The target is a rhodanese domain-containing protein from Campylobacter.

Target sequence: MRKILLLGAAAAMAFAEISTVQVSPEAIKNYEQIVDIRTPAEWMETGVIKGAKTITFNATDKEGFLNELKANVDLKKPVALICRSGRRSAAAAMMIDSPELNIINLDGGMGSLINQGYKTTPYQK

Starting minibinder sequence: SAKELAEEIETAAKILIGLINDPEIAKHLRPEIIKRLKKVKRIALAVQAAHPQYAEAMQRVIDKIDKAVKEHEQ

This is the structural model for those sequences.
């Protein structure tokens, strides 16, 4: 009974839900593919996570966002999304949610990550 | 664990409520956000019934979801 409920709840959370990890300097080490979905102005202001791809999220263009992801990361592997606070990355994960993708929302965003002492890499371009 | 599940439900509700209360996101995604809030509520109700030690926490989540849905559903 407990095992069945836990399995059902976990599956329902993944299906109804956004796969979410609380961001920290330690947590980001678990992800080979991080995409910073903020704007260019935000990247220039704060810098980015070392090695992160930079693709601005546009809520009106699901297919365009997926095409940019496909061009920049391997969608057969986990892809972690980060924005300023977690809201845009949650919206992006919800927009592109599908059984074929493993998208993770880094909750707390760059704001929380920087407040925890992470030293960003300057954005160029 | 029941604790981890309750925390996941709380986190999910918090995130979705934040999205529905953000005018720029909500104007594009409101129906999808409401759909997911209702699903989180159903899961919260199930946990509330199965785990009395978390019933009060789940009721708080359910109340917040109900308020958000009522305010934004047309």
């Amino acid at each position: 009974m407990r095992k069945i409920l836990l399995l059902g709840a976990a599956a329902a959370m993944a299906f109804a839900e956004i796969s979410t990890v609380q961001v920290s300097p330690e947590a980001i080490k678990n992800y080979e593919q991080i995409v910073d979905i903020r704007t260019p102005a935000e990247w220039m202001e704060t810098g980015v996570i070392k090695g992160a791809k930079t693709i601005t999220f546009n809520a009106t263009d699901k297919e365009g966002f997926l095409n940019e992801l496909k061009a920049n990361v391997d969608l057969k592997k986990p892809v972690a999304l980060i924005c300023r606070s977690g809201r845009r990355s949650a919206a992006a994960a919800m927009m592109i949610d599908s059984p074929e993708l493993n998208i993770i929302n880094l909750d707390g965003g760059m704001g929380s990550l920087i407040n925890q002492g992470y030293k960003t890499t300057p954005y160029q371009k | 664990s029941a604790k981890e599940l309750a925390e996941e439900i709380e986190t999910a509700a918090k995130i979705l409520i934040g999205l529905i209360n953000d005018p720029e996101i909500a104007k594009h995604l409101r129906p999808e956000i409401i759909k997911r809030l209702k699903k989180v509520k159903r899961i919260a109700l199930a946990v509330q019934a199965a785990h009395p030690q978390y019933a009060e926490a789940m009721q708080r989540v359910i109340d917040k979801i109900d308020k958000a849905v009522k305010e934004h559903e047309q």

All structures and binding effects here are computed estimates that await experimental confirmation.

Q: Judge the binder variant Ala2 to Val with Ile25 to Glu: does predicted binding drop?

A: Yes, it drops. Binder Ile25 rests against target Arg87 and Ala91, while Ala2 has no lasting contact. The variant cannot be placed reliably, so a poor fit for charge at 25 is only an inference. The starting design remains the parent, meaning the best design so far.

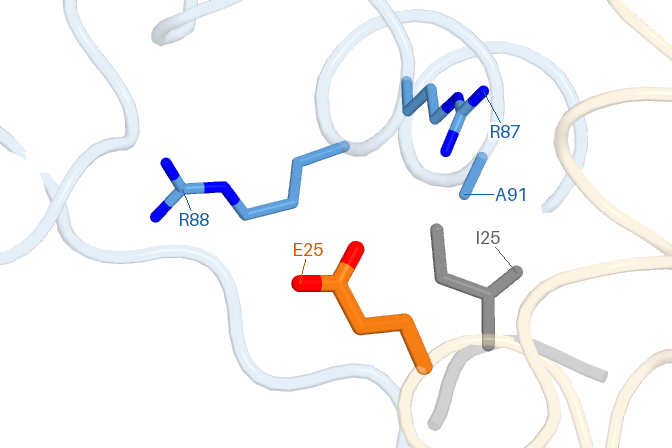
Ile25 to Glu, overlaid on the parent's pose near target Arg87, Arg88 and Ala91, with the old side chain gray, the new one orange and target residues blue. Each close-up shows one of several predicted models, with close polar atoms joined by dashes; the description keeps to bonds found in a majority of the models.

Q: Is the variant Arg36 to Thr with His51 to Val predicted to be the better binder?

A: No, it is predicted to be worse, and the parent stays. Binder Arg36 lies against target Met94 and forms a salt bridge with target Asp97, while His51 sits in a loop without steady contact. The new pose is uncertain, but short, neutral threonine cannot supply that charge pair.

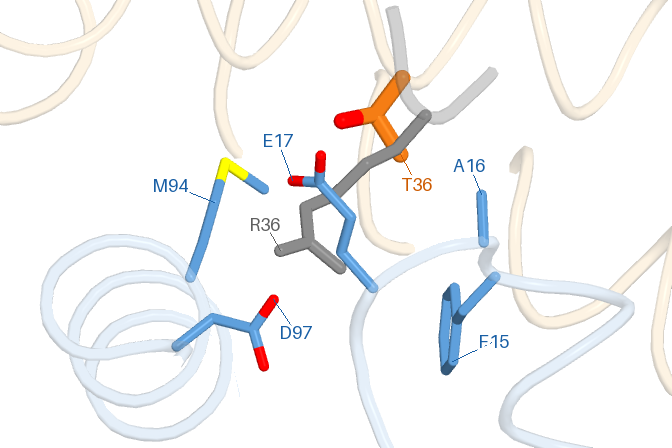
Arg36 to Thr, near target Glu17, Met94 and Asp97.

Q: True or false: Leu19 to Lys with Arg36 to His weakens predicted binding.

A: True, it weakens, so neither is kept. Binder Leu19 nestles against target Arg87, Ala90 and Ala91. Lysine would bring positive charge near that arginine, and histidine at 36 probably loses the bridge to target Asp97, though no dependable pose confirms either idea.

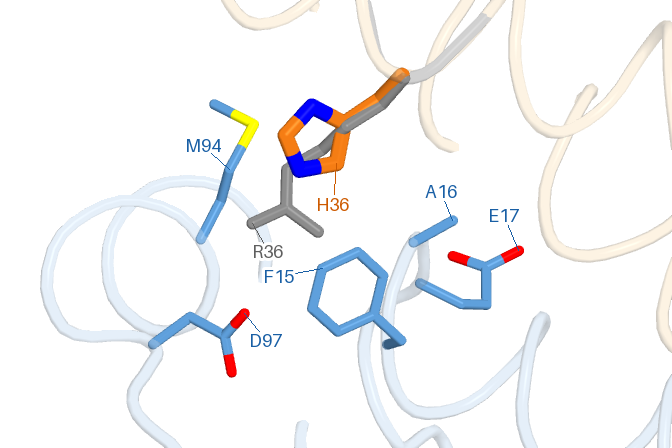
Arg36 to His, overlaid on the parent's pose beside target Met94 and Asp97.

Q: Explain what Leu16 to Tyr does to predicted binding.

A: It enhances it greatly. Leu16, in the binder's first helix, only grazes target Ile18, whereas tyrosine presses against target Ile18 and Met94. The binder shifts, and its Arg36 gains packing against target Asp97. The larger ring plausibly fills space that leucine leaves open. This variant becomes the parent.

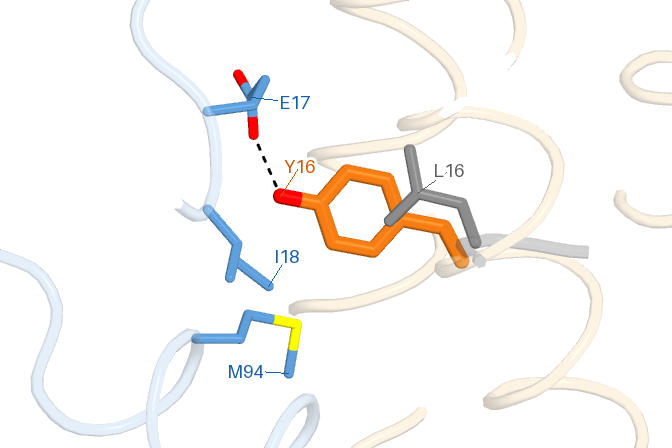
Leu16 to Tyr, with target Glu17, Ile18 and Met94.

Q: Judge the Lys39 to Arg variant: does modelled binding drop?

A: No, it holds about steady. From the binder's second helix, either positive side chain forms a salt bridge with target Glu17, which may explain the tie. The parent keeps lysine.

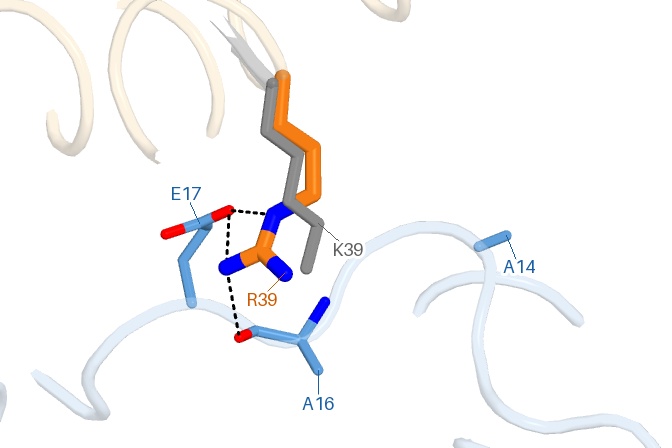
Lys39 to Arg, beside target Ala14, Ala16 and Glu17.

Q: Is the variant Leu5 to Lys with Val40 to Tyr predicted to bind better?

A: No, it is predicted to bind worse and is set aside. Binder Leu5, Ile9 and Val40 all touch target Phe15 in the parent. Positions 5 and 9 now lose that contact, while Tyr40 keeps it and adds a hydrogen bond to the backbone of target Ala16. That bond apparently fails to repay the lost hydrophobic cover.

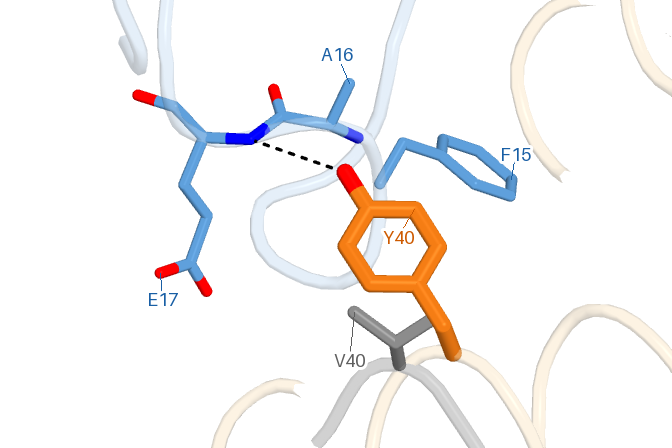
Val40 to Tyr, near target Phe15, Ala16 and Glu17.

Q: True or false: Arg42 to Lys with Ile43 to Tyr gives a weaker predicted binder.

A: False; predicted binding barely shifts, and the parent stands. Binder position 42 has no steady contact either way. Ile43 meets target Met13 and Phe15, and tyrosine retains only Phe15, which may be enough here.

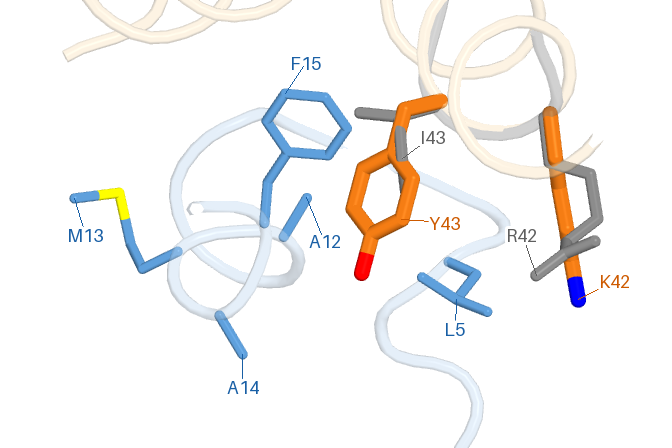
Ile43 to Tyr and Arg42 to Lys, with target Met13 and Phe15.

Q: Explain what Ile43 to Leu with Ala68 to Val does to computed binding.

A: The pair impairs it and is dropped. Binder Leu43 loses isoleucine's contacts with target Met13 and Phe15, and binder Val40 also leaves Phe15. Position 68, in the third helix, stays out of contact. Leucine's different branching may be responsible, though it is not tested alone.

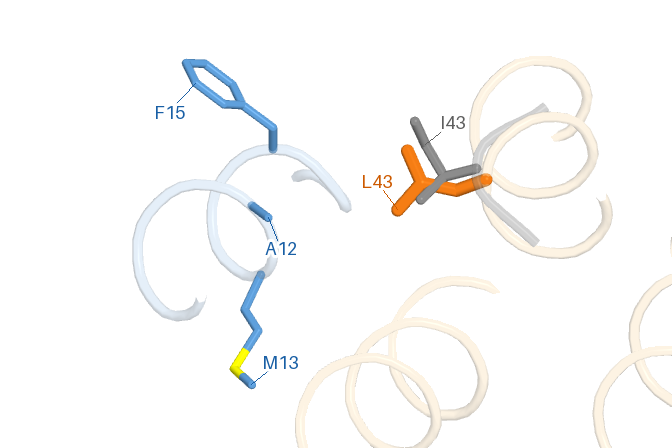
Ile43 to Leu, near target Ala12, Met13 and Phe15.

Q: Judge the variant Leu19 to Ile with Asp22 to Gln: does predicted binding drop?

A: Yes, it drops sharply, and the parent stays. Binder Leu19 fits against target Arg87, Ala90 and Ala91, and the binder's loop residue Asp22 forms a salt bridge with that arginine. No reliable pose emerges, but glutamine removes the charge, and isoleucine's branch near the backbone may spoil the fit.

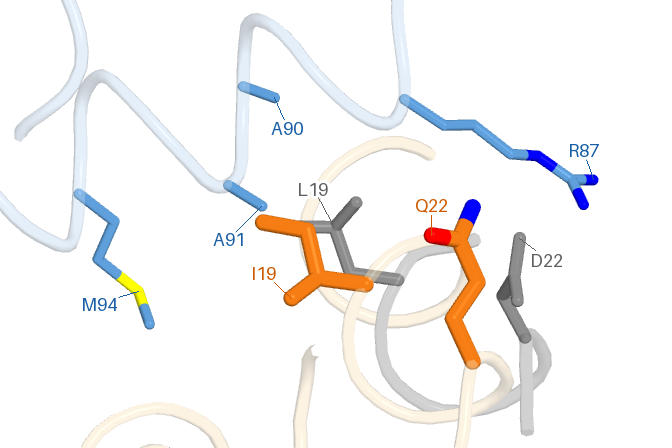
Leu19 to Ile and Asp22 to Gln, with target Arg87, Ala90 and Ala91.

Q: Is the variant Lys14 to Arg with Ala46 to Met predicted to be the better binder?

A: Yes, it is predicted to be better. Neither original residue holds a steady contact. Binder Arg14 now forms a salt bridge with target Asp107, and Met46 reaches target Ala11. Either longer side chain could help by extending the interface, and both pass into the new parent.

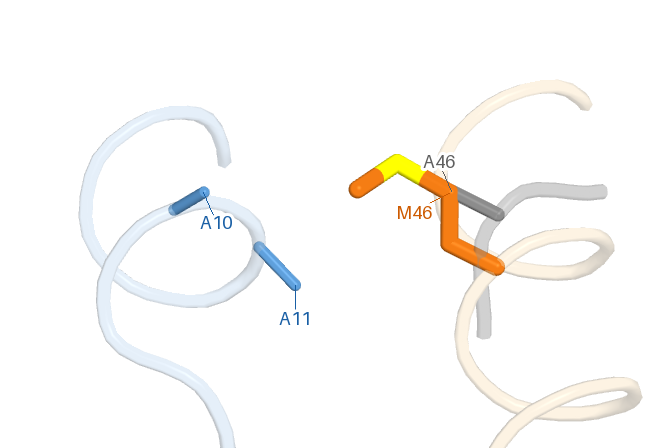
Ala46 to Met, beside target Ala10 and Ala11.

Q: True or false: Ile15 to Val with Leu29 to Phe weakens modelled binding.

A: False, it strengthens, and both replacements carry forward. Binder Leu29 contacts only target Met94, while phenylalanine spreads across target Phe57, Ala59, Ala91, Met94 and Met95. Binder Val15 merely brushes target Thr20, where isoleucine sits snugly. Filling the hydrophobic patch seems the likelier source of the gain, but the effects are not separated.

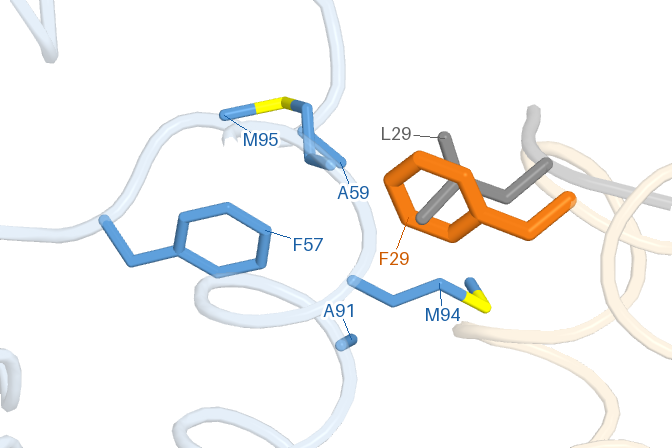
Leu29 to Phe, among target Phe57, Ala59, Ala91, Met94 and Met95.

Q: Explain what Ala2 to Glu with Arg14 to Pro does to predicted binding.

A: The pair impairs it, leaving the parent in place. Binder position 2 remains out of contact, while Pro14 gives up the salt bridge to target Asp107. Proline also lacks a backbone amide hydrogen and may distort the first helix.

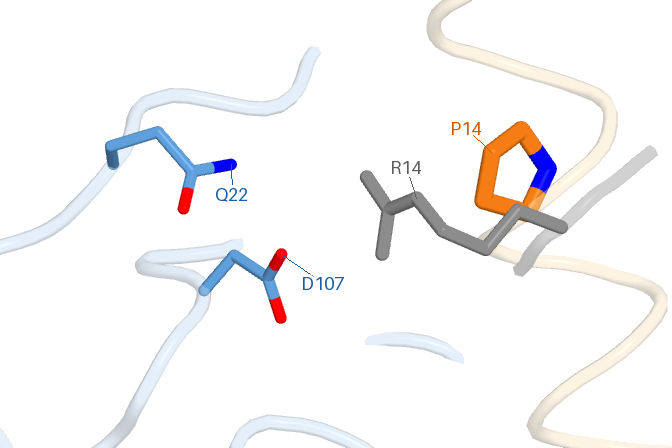
Arg14 to Pro, near target Gln22 and Asp107.

Q: Judge the variant Ile25 to Asp with Lys39 to Phe: does computed binding drop?

A: Yes, steeply, and neither is kept. Binder Asp25 trades packing against target Arg87 and Ala91 for a hydrogen bond to target Ser85 and a salt bridge with target Arg88. Phe39 touches target Phe15 but loses lysine's bonds to target Ala14 and Glu17. The binder moves, and its Arg14 parts from target Asp107. The new polar contacts seem too little compensation.

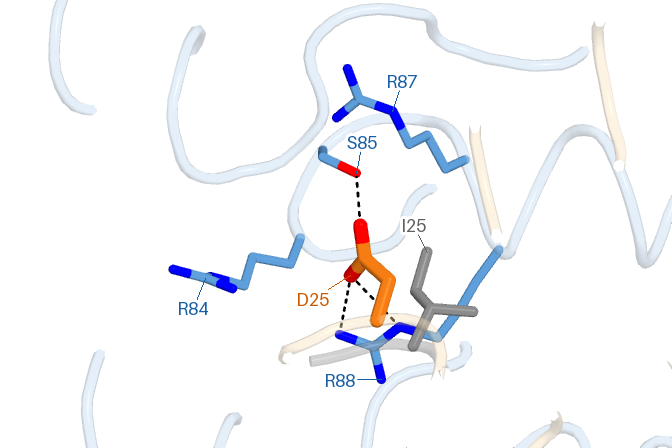
Ile25 to Asp, with the parent overlaid on the new pose near target Ser85, Arg87 and Arg88.

Q: Is the variant Ser1 to Asn with Arg36 to Met predicted to bind better?

A: No, it is predicted to be far worse, so the parent stays. Binder position 1 has no steady contact in either form. Arg36 forms salt bridges with target Glu17 and Asp97, whereas methionine only skims the surface. The pose shifts, and binder Tyr16 loses target Glu17. A long side chain without charge appears insufficient at 36.

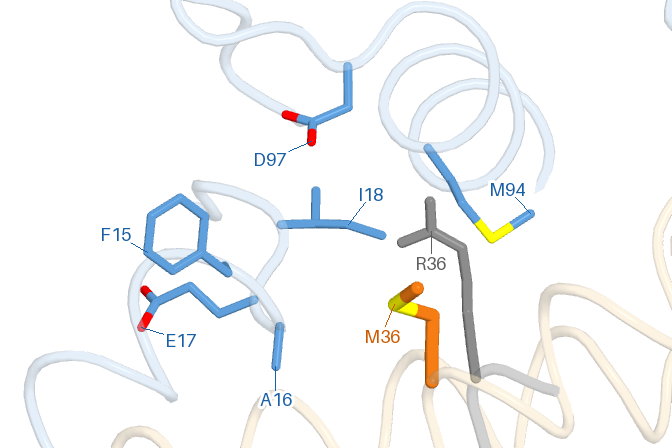
Arg36 to Met, with target Glu17, Met94 and Asp97.

Q: True or false: Tyr16 to Leu with Phe29 to Leu weakens predicted binding.

A: True, it becomes much weaker, and the parent keeps both rings. Binder Leu16 loses the hydrogen bond to target Glu17, and Leu29 retains only target Ala91 and Met94. As the binder shifts, its Arg36 and Lys39 lose their bridges to target Glu17, suggesting that the rings help position other contacts.

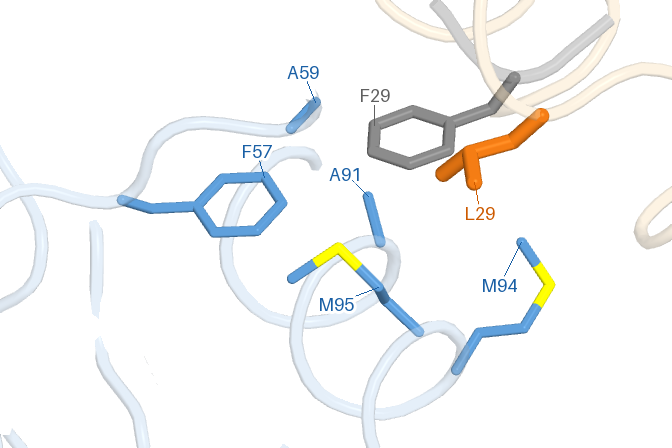
Phe29 to Leu, near target Phe57, Ala91, Met94 and Met95.

Q: Explain what Val15 to Phe with Arg36 to Lys does to modelled binding.

A: The pair impairs it severely and is discarded. Without a trustworthy pose, the reasons are tentative. Phenylalanine may crowd target Ile18, Thr20 and Ala90, which valine just brushes. Lysine keeps the charge but may fail to span target Glu17 and Asp97 as arginine's broad tip does.

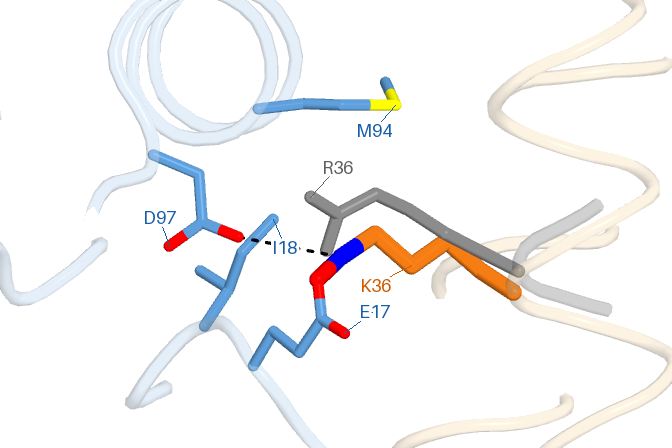
Arg36 to Lys, beside target Glu17, Met94 and Asp97.

Q: Judge the variant Lys39 to Tyr with Val40 to Tyr: does predicted binding drop?

A: Yes, it drops, and the parent stands. Binder Lys39 bonds to target Glu17 and the backbone of target Ala14, while Val40 leans on that glutamate. The tyrosines make only glancing contacts, and in the shifted pose binder Tyr16 also loses target Glu17. Added bulk and lost charge may both contribute.

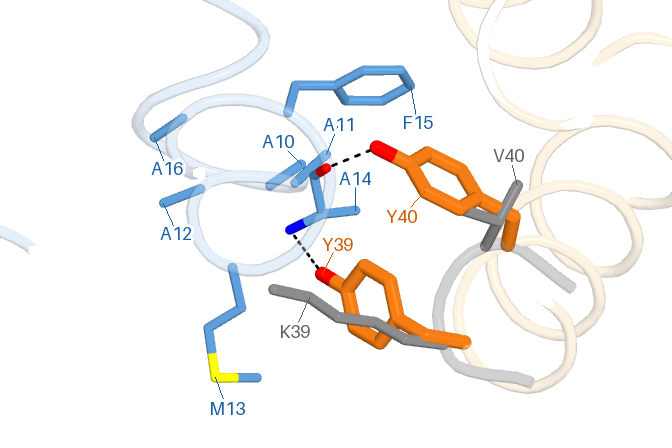
Lys39 to Tyr and Val40 to Tyr, with target Ala11, Ala12 and Phe15.

Q: Is the variant Glu8 to Lys with Lys39 to Arg predicted to be the better binder?

A: Yes, it is predicted to be better and becomes the parent. Binder position 8 still touches target Phe15, and 39 still pairs with target Glu17. Binder Tyr16 gains a hydrogen bond to the backbone of target Ile18, and binder Ile43 moves from target Phe15 to Ala11. Arg39 alone makes little difference in an earlier parent, so reversing the charge at 8, near target Glu17, may matter, alone or in combination.

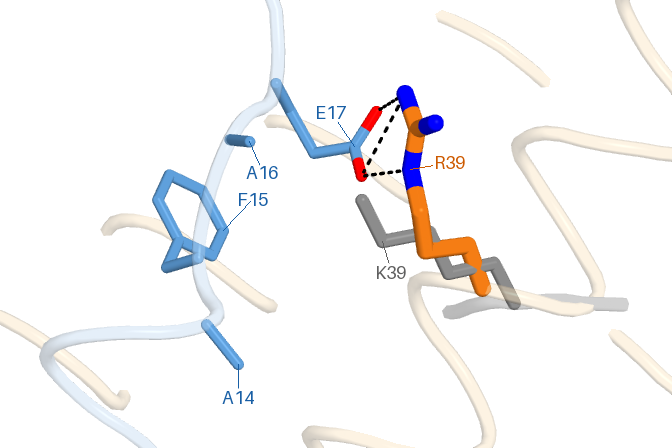
Lys39 to Arg, near target Ala14, Phe15 and Glu17.

Q: True or false: Arg14 to Phe with Tyr16 to Phe gives a weaker predicted binder.

A: True, far weaker, and neither is retained. Binder Phe14 cannot form the salt bridge with target Asp107. Phe16 still lies against target Glu17 and Ile18 but, lacking the hydroxyl, makes no hydrogen bonds to them. Either polar loss could underlie the decline.

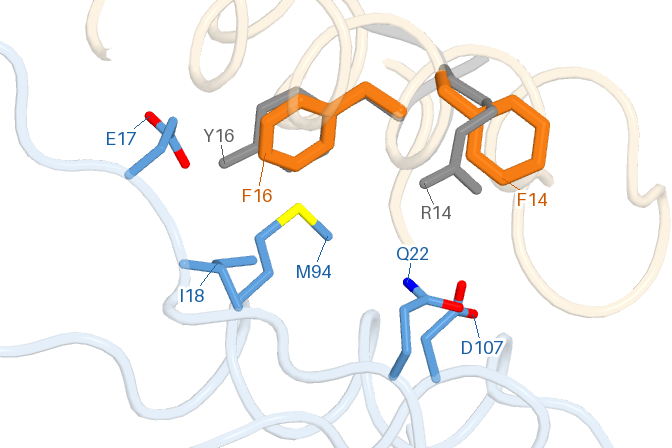
Tyr16 to Phe and Arg14 to Phe, with target Glu17, Ile18 and Asp107.

The best design overall is predicted to bind far better than the start. It carries Glu8 to Lys, Lys14 to Arg, Ile15 to Val, Leu16 to Tyr, Leu29 to Phe, Lys39 to Arg and Ala46 to Met.

Final sequence: SAKELAEKIETAARVYIGLINDPEIAKHFRPEIIKRLKRVKRIALMVQAAHPQYAEAMQRVIDKIDKAVKEHEQ

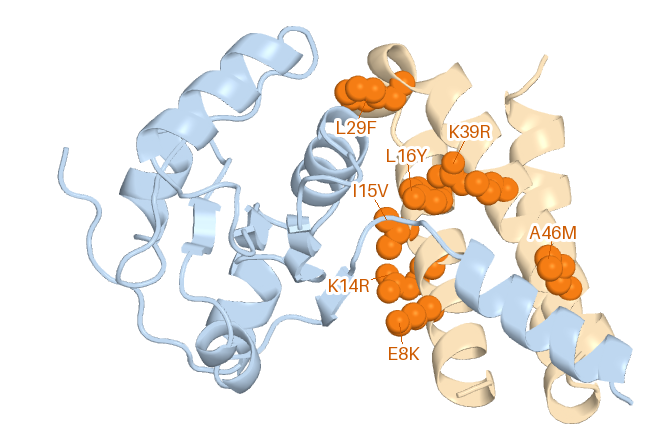
The final complex, with the target pale blue, the binder pale orange and side chains that differ from the start as orange spheres.

For this target, the predictions favor aromatic anchors on the binder: tyrosine at 16, packing and hydrogen bonding at target Glu17 and Ile18, and phenylalanine at 29, covering the patch around target Phe57 and Met94. They also favor hydrophobic support, with binder Leu19 and Ile25 against target Ala91, binder Leu5 and Ile9 around target Phe15, and binder Ile43 and Met46 by target Ala11.

The preferred charges complement the target's: binder Arg36 between target Glu17 and Asp97, lysine or arginine at 39 for target Glu17, Arg14 for target Asp107, and Asp22 for target Arg87. The predictions disfavor removing those charges, replacing Arg36 even with lysine, altering Leu19, or placing an acid at 25 or a bulky ring at 15 or 40. These warnings come from paired replacements, so each position's share remains an inference.